The starting design is an antibody Fv set against DndE, a DNA sulfur modification protein from Bacillaceae, with its light chain (LC) making most of the main contacts and its heavy chain (HC) adding a few. Every structure and effect on binding here is computed by a model, not measured.

Starting design: VH: QVQLVQSGAEVAKPGTSVKLSCKASGYISIFYEIQWVKQRPGQGLEWIGTIDPEDGETGYAQKFQGKATLTADKSSKTVYMHLSSLASEDSAVYYCAREEAVRGDEPEYWGQGTSVTVSS VL: DIVMTQSHLSMSTSLGDPVSITCKASQDIGYRIAWYQQKPGQSPRRLIYSLFIRDIGVPDRFTGSGAGTDFTFTISSVQAEDLAVYYCQQYKNDPYTFGGGTKLEIK

Target: MNFRLKTTEEVAEILKELQSTTNLRPNLLSRIAISLSVLEKSIPNYVESDLNGLDFNRATLTGDQDYFYKAIITQHFGKPLTEEEYFPDLFNAHLTRGIEILSNEYKHLGNYEKLLNYLVNISITQLGEV

Modelled complex:
Amino acid sequence: MNFRLKTTEEVAEILKELQSTTNLRPNLLSRIAISLSVLEKSIPNYVESDLNGLDFNRATLTGDQDYFYKAIITQHFGKPLTEEEYFPDLFNAHLTRGIEILSNEYKHLGNYEKLLNYLVNISITQLGEV
Amino acid sequence: QVQLVQSGAEVAKPGTSVKLSCKASGYISIFYEIQWVKQRPGQGLEWIGTIDPEDGETGYAQKFQGKATLTADKSSKTVYMHLSSLASEDSAVYYCAREEAVRGDEPEYWGQGTSVTVSS
Amino acid sequence: DIVMTQSHLSMSTSLGDPVSITCKASQDIGYRIAWYQQKPGQSPRRLIYSLFIRDIGVPDRFTGSGAGTDFTFTISSVQAEDLAVYYCQQYKNDPYTFGGGTKLEIK
Repeated sequence: MNFRLKTTEEVAEILKELQSTTNLRPNLLSRIAISLSVLEKSIPNYVESDLNGLDFNRATLTGDQDYFYKAIITQHFGKPLTEEEYFPDLFNAHLTRGIEILSNEYKHLGNYEKLLNYLVNISITQLGEV
Repeated sequence: QVQLVQSGAEVAKPGTSVKLSCKASGYISIFYEIQWVKQRPGQGLEWIGTIDPEDGETGYAQKFQGKATLTADKSSKTVYMHLSSLASEDSAVYYCAREEAVRGDEPEYWGQGTSVTVSS
Repeated sequence: DIVMTQSHLSMSTSLGDPVSITCKASQDIGYRIAWYQQKPGQSPRRLIYSLFIRDIGVPDRFTGSGAGTDFTFTISSVQAEDLAVYYCQQYKNDPYTFGGGTKLEIK
């Protein structure tokens, strides 16, 4: 029974920077990151070392919507997941990849308004492909 | 909304014991560790120990080994602290608190405190 | 045990001025530091955890910063309701020790 997730120090620093520049809370940033990560078809690389960053409780990361994040991660994985397979390792892999994606887009876009437009455009593209 | 409700004030004689309680109300989500903190009058905060209500696992500061004993009743969502061999230095307010390290949707929860007075 | 040291027992400031309260850990605690506010007669209230993360409902004038062993809690523009004692706490290793507290007084 593991309800805690430890990030890398790199993810922690990215979350700190993004909170400072966007005023978005780390749990919201993490949820955005998961959503971005599942848009990549490949399974994200598992995080196996240097877990010296932030320490999150599962309820903090997903809030009342844990079933949703479990569903989209399971669909992305392509097979049923046990609780132990889902969290923390696979969830953390998606979080880590998604935070890297979000950070890279923010650096290229340069401000919060452009980041918001990027996120909206991704959503429109995903809806349009259905 | 989650609240931690602590038992009422205690007045006790030296050498006796007391049992304090801390009950979660309105709590529906994942059960978290409960920490206990001591504050003597006019002094700072002192960490006593922690208990995981799910499996009863405990940890104590060395100063409180043998002084404090933490137990939990999962069905009633209540944790207890037993203080033994009371002495004047045990006169303090005792708080319970739920540790919720990165909680985007919920604040940290502290009980209102229980005053223990040890008088001869 | 990790010792948390707040070097100032009290500080006086004026409304609208910034103030910074420091806390030094006896060893590297990473991101595992929290800051608490305690007003007279009340339970402590956590304001900052994980070094820099504000709790829900905490105004953005409260910030946490630092690294390793040296940490700072800052109020950018002090308000009348900020009269309190402020504590740091590490939660890297048991026991999760507190600093001695810094009392903020408003002129």

Numbering runs sequentially along each chain. Binder residues carry HC or LC, and all others are the target's. LC Y31 and LC F52 lie against a target helix, at A12 and E13 and at L15, K16 and Q19 respectively, and both touch L54 on a strand. HC I30 rests on F3, and HC D105 forms a salt bridge with R31. Each candidate is compared with the best design so far, called the reference.

With HC R103D and LC R32Y, is predicted binding tightened or loosened? Seemingly neither. In CDR-H3, an arginine that only grazed A59 and T60 becomes an aspartate that pairs with R25 and rests on N27 and T60. In CDR-L1, tyrosine removes a positive charge near K6, keeps the hydrogen bond to the G53 backbone and leans on D55. These favorable-looking contacts bring no net gain, and the reference stays.

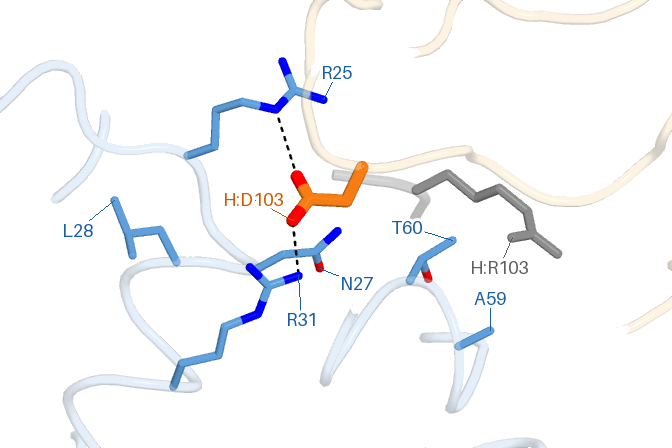
HC R103D is shown near target R25, N27 and T60, with the old side chain gray, the new one orange and target residues blue. Dashes in these pictures mark polar contacts in a single prediction; a bond that most other predictions lack is treated as absent in the text.

Would HC F31E and LC R32N strengthen the binder's grip? Yes, the model predicts stronger binding. HC F31, in CDR-H1, had no steady contact, and the glutamate just brushes N57. LC N32 gives up the bond to G53 and has no steady partner, but it also ends the like-charge pairing with K6. That relief may help, though the previous candidate had it too, and neither change can be credited alone. Both enter the reference.

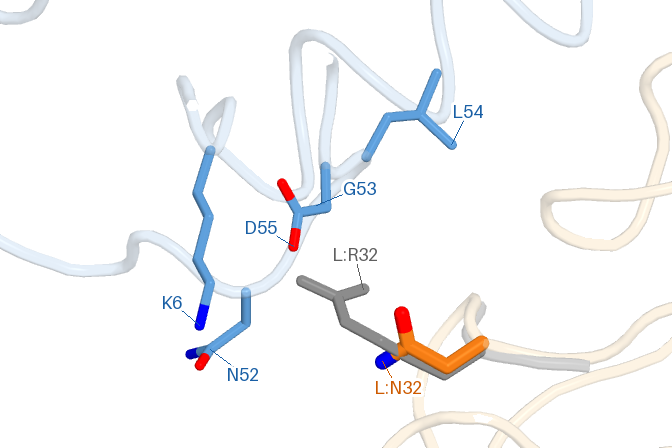
LC R32N is shown with target K6, G53 and D55.

Is this binder improved by HC V102L and LC Y31D? It appears not; predicted binding worsens sharply, with no reliable pose. HC V102 only skimmed A59 and T60, whereas LC Y31 covered A12, G53 and L54 and hydrogen-bonded to E13. Replacing that ring with a short acid near E9 and E13 is the likelier cause, though it is not tested alone. Both changes are dropped.

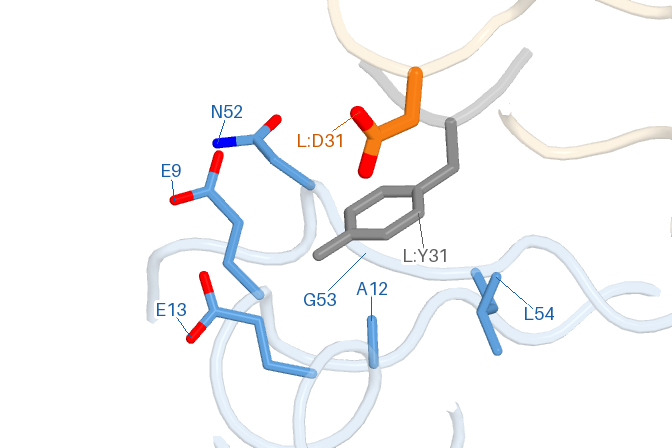
LC Y31D is shown with target E9, A12, E13 and L54.

True or false: the LC F52Y candidate and the reference bind about equally? False; the candidate is predicted to bind better. This CDR-L2 phenylalanine lay against L15, K16, Q19 and L54, with a backbone hydrogen bond to Q19. Tyrosine keeps the K16 contact and hydrogen-bonds to Q19, so a ring with a polar tip may suit this partly polar helix face. The pose also shifts: HC E100 gains a salt bridge with R4, while LC I53 leaves P26 and LC R54 loses its bond to R25. This becomes the reference.

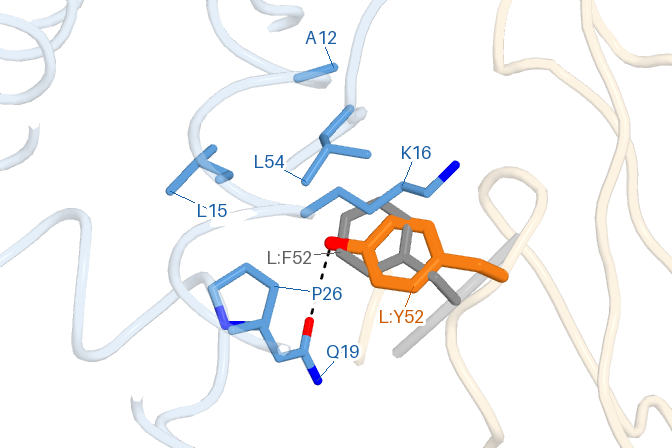
LC F52Y is shown with target L15, K16, Q19 and L54.

Imagine a version differing from the reference only by HC E31G and LC Y52F. How would its affinity compare? It is predicted to be much lower. HC E31 now rests on F3, a contact that glycine trades for a backbone hydrogen bond to N57. LC F52 touches K16, Q19 and L54 but loses the hydrogen bond to Q19, and the pose moves again. Undoing the helpful tyrosine probably contributes, and the glycine may too. Neither is kept.

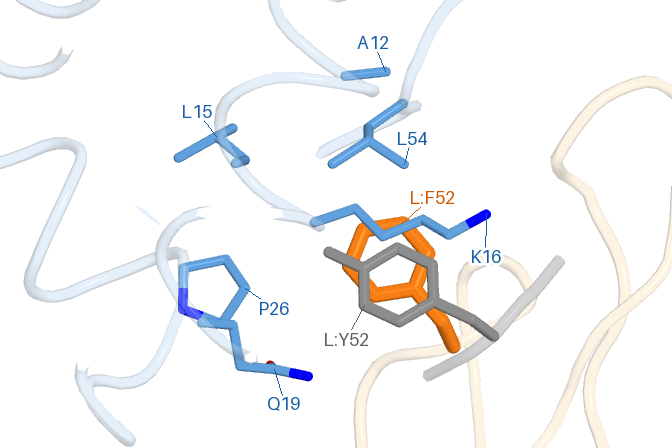
LC Y52F is shown with target K16, Q19 and L54.

With HC E33Y, is binding tightened or loosened? Greatly loosened, by the look of the prediction. The CDR-H1 glutamate had no steady target contact, yet with tyrosine the model finds no dependable pose. The contacts do not explain this, and the reference stands.

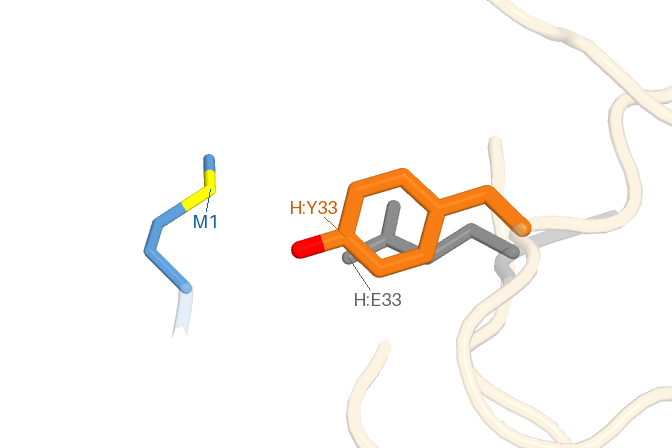
HC E33Y is shown near target M1, with the variant laid onto the earlier design's pose.

Would HC D105G strengthen the grip? No, the modelled grip is far weaker, and the pose becomes uncertain. This CDR-H3 aspartate hydrogen-bonded to T60. Glycine removes that bond and the charge, and may also make the loop too flexible. The aspartate stays.

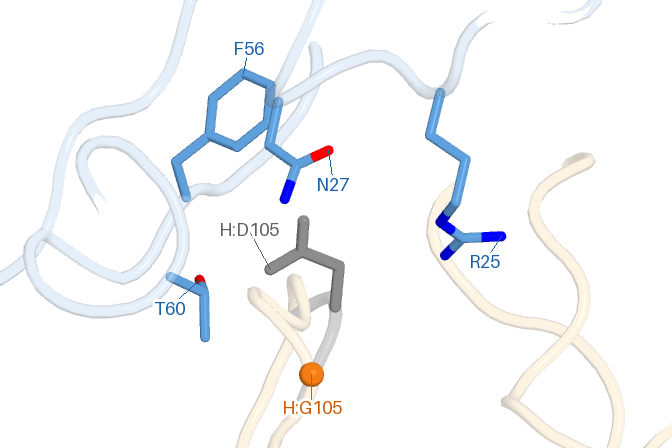
HC D105G is shown with target R25, N27 and T60, the variant laid onto the earlier design's pose.

Is the binder improved by LC K92Y? It appears not; computed binding is much worse. The CDR-L3 lysine hydrogen-bonded to N52 and the D50 backbone. Tyrosine instead lies against L51 and bonds to K6 through the backbone, while the salt bridge from HC E100 to R4 disappears. This target loop seems better served by a flexible hydrogen-bond donor than by a ring, and the lysine is retained.

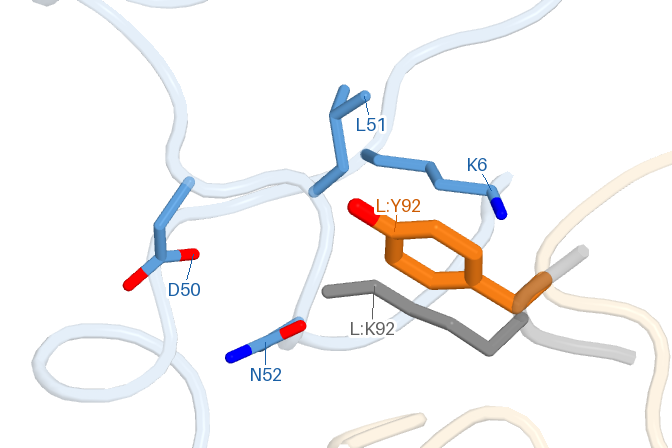
LC K92Y is shown with target K6, D50, L51 and N52.

True or false: the candidate with LC G30H and LC I53V binds about as well as the reference? False; it is predicted to bind far worse, without a trustworthy pose. LC G30 lay just within reach of E9 and N52, where histidine may not fit. LC I53 rested on L54, which a shorter valine may reach less well. Either could be responsible, and both are discarded.

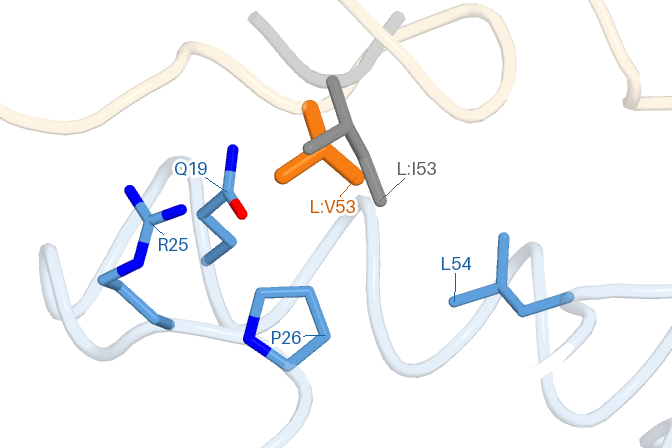
LC I53V is shown with target P26 and L54.

Suppose a version differs from the reference only by HC E33Y and HC R103G. How would its affinity compare? The model expects higher affinity. HC R103 formed a salt bridge with D55 but sat close to the positive R4 and K6, whereas glycine only brushes N27 and T60. HC Y33 now lies against F3 and R4, where the glutamate had no steady contact. HC E99 takes over the R4 salt bridge from HC E100, HC I30 reaches A59, and HC A101 meets F56. Since the tyrosine alone fared badly, removing the arginine plausibly lets it settle, though the glycine is not tested alone. Both are carried forward.

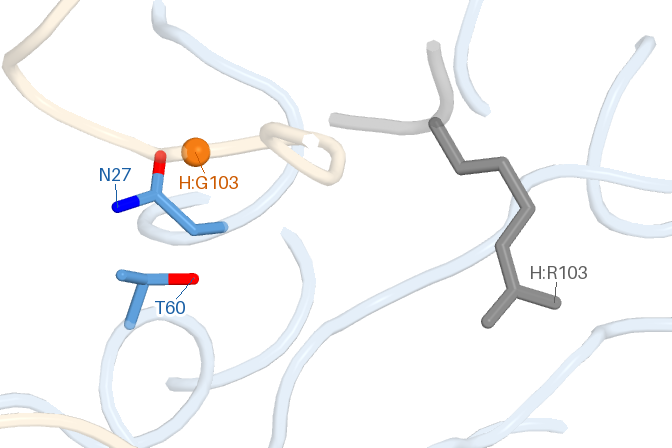
HC R103G is shown with target N27 and T60, the old binder laid onto the new pose.

With LC I29T and LC S50L, is binding tightened or loosened? Much loosened, the prediction suggests, and no firm pose emerges. LC I29 made only slight contact with N52, and LC S50 with L54 and D55. Threonine might unsettle CDR-L1, or leucine might crowd the target strand, but such light contacts cannot decide it. The reference is unchanged.

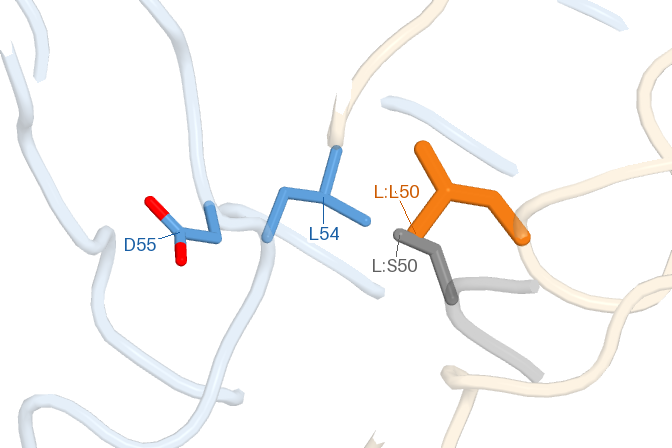
LC S50L is shown with target L54 and D55.

Would HC E31F and HC G103H strengthen the grip? No, they are predicted to weaken it greatly. HC F31 keeps the glutamate's contacts with F3 and N57 and adds R58 and A59, while HC H103, like the glycine, touches the target only lightly. However, HC I30 leaves A59, HC Y33 leaves F3 and HC A101 leaves F56. Extra bulk at either site may displace these neighbors. Neither change is adopted.

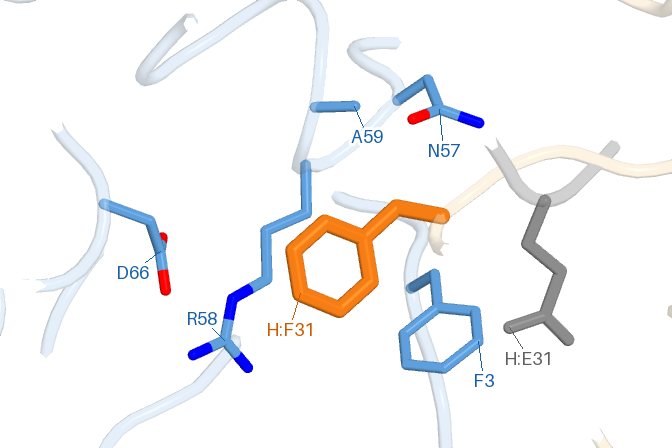
HC E31F is shown with target F3, N57, R58 and A59.

Is the binder improved by HC Y32F and LC I29F? It appears not; modelled binding falls steeply and the pose is unresolved. The old residues merely grazed F3 and N52, respectively, so lost contacts explain little. Both candidates that alter LC I29 fare poorly, hinting that it supports its loop, but each has a second change. The reference holds.

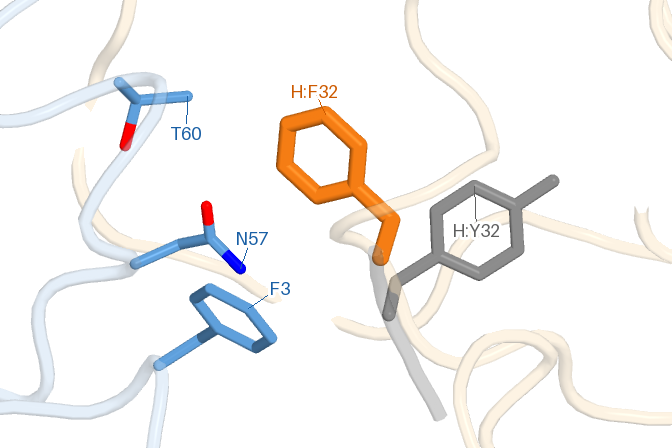
HC Y32F is shown with target F3, N57 and T60.

True or false: the HC Y33Q candidate and the reference bind about equally? False; the candidate is expected to bind far worse. Glutamine makes no steady contact where tyrosine lay against F3 and R4, and the contacts of HC I30 with A59 and LC N32 with K6 also go. With glycine at HC 103, the ring appears important, as befits a site offering an aromatic neighbor and an arginine. The tyrosine stays.

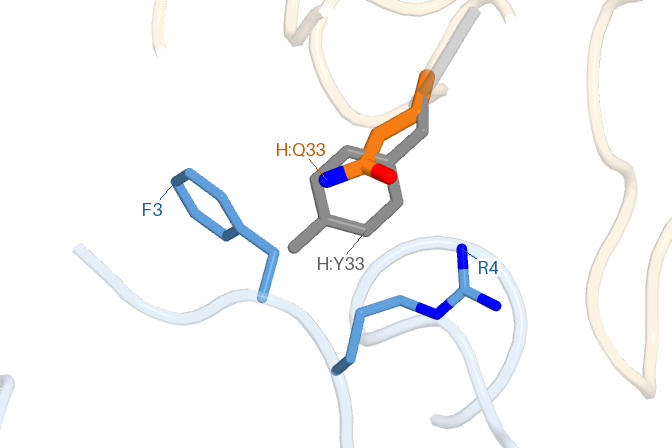
HC Y33Q is shown with target F3 and R4.

The best design carries HC F31E, HC E33Y, HC R103G, LC R32N and LC F52Y. It is predicted to bind far better than the start, and the model is confident in its interface.

Final design: VH: QVQLVQSGAEVAKPGTSVKLSCKASGYISIEYYIQWVKQRPGQGLEWIGTIDPEDGETGYAQKFQGKATLTADKSSKTVYMHLSSLASEDSAVYYCAREEAVGGDEPEYWGQGTSVTVSS VL: DIVMTQSHLSMSTSLGDPVSITCKASQDIGYNIAWYQQKPGQSPRRLIYSLYIRDIGVPDRFTGSGAGTDFTFTISSVQAEDLAVYYCQQYKNDPYTFGGGTKLEIK

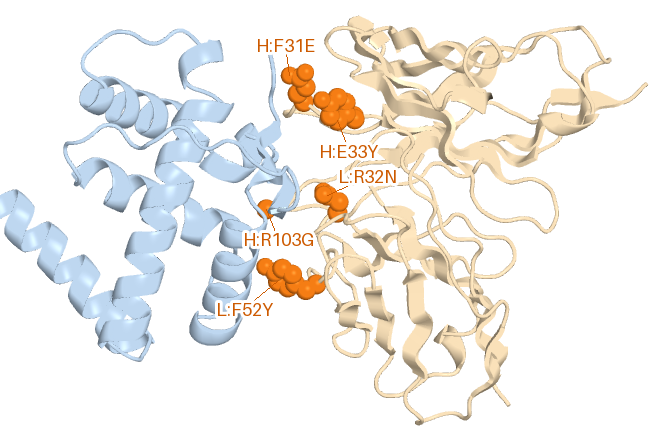
The whole final complex is shown with the target pale blue, the binder pale orange and side chains that differ from the start as orange spheres.

Against this target, the predictions favor tyrosines at LC 31 and LC 52, covering the helix and hydrogen-bonding to E13 and Q19. They also favor tyrosine at HC 33 against F3 and R4, when paired with glycine at HC 103. Acidic HC E99 and HC D105 meet R4 and R25, while HC E31 rests on F3, and compact HC A101 and HC V102 fit along the strand from D55 to N57. LC K92 supplies hydrogen bonds to the loop at D50 and N52, and neutral LC N32 bonds to K6.

The predictions argue against a ring at LC 92, glycine at HC 105 and glutamine in place of HC Y33. More tentatively, since these changes came in pairs, they discourage arginine near R4 and K6, an acid at LC 31, and added bulk at lightly touching positions such as LC 30, LC 50 and HC 103.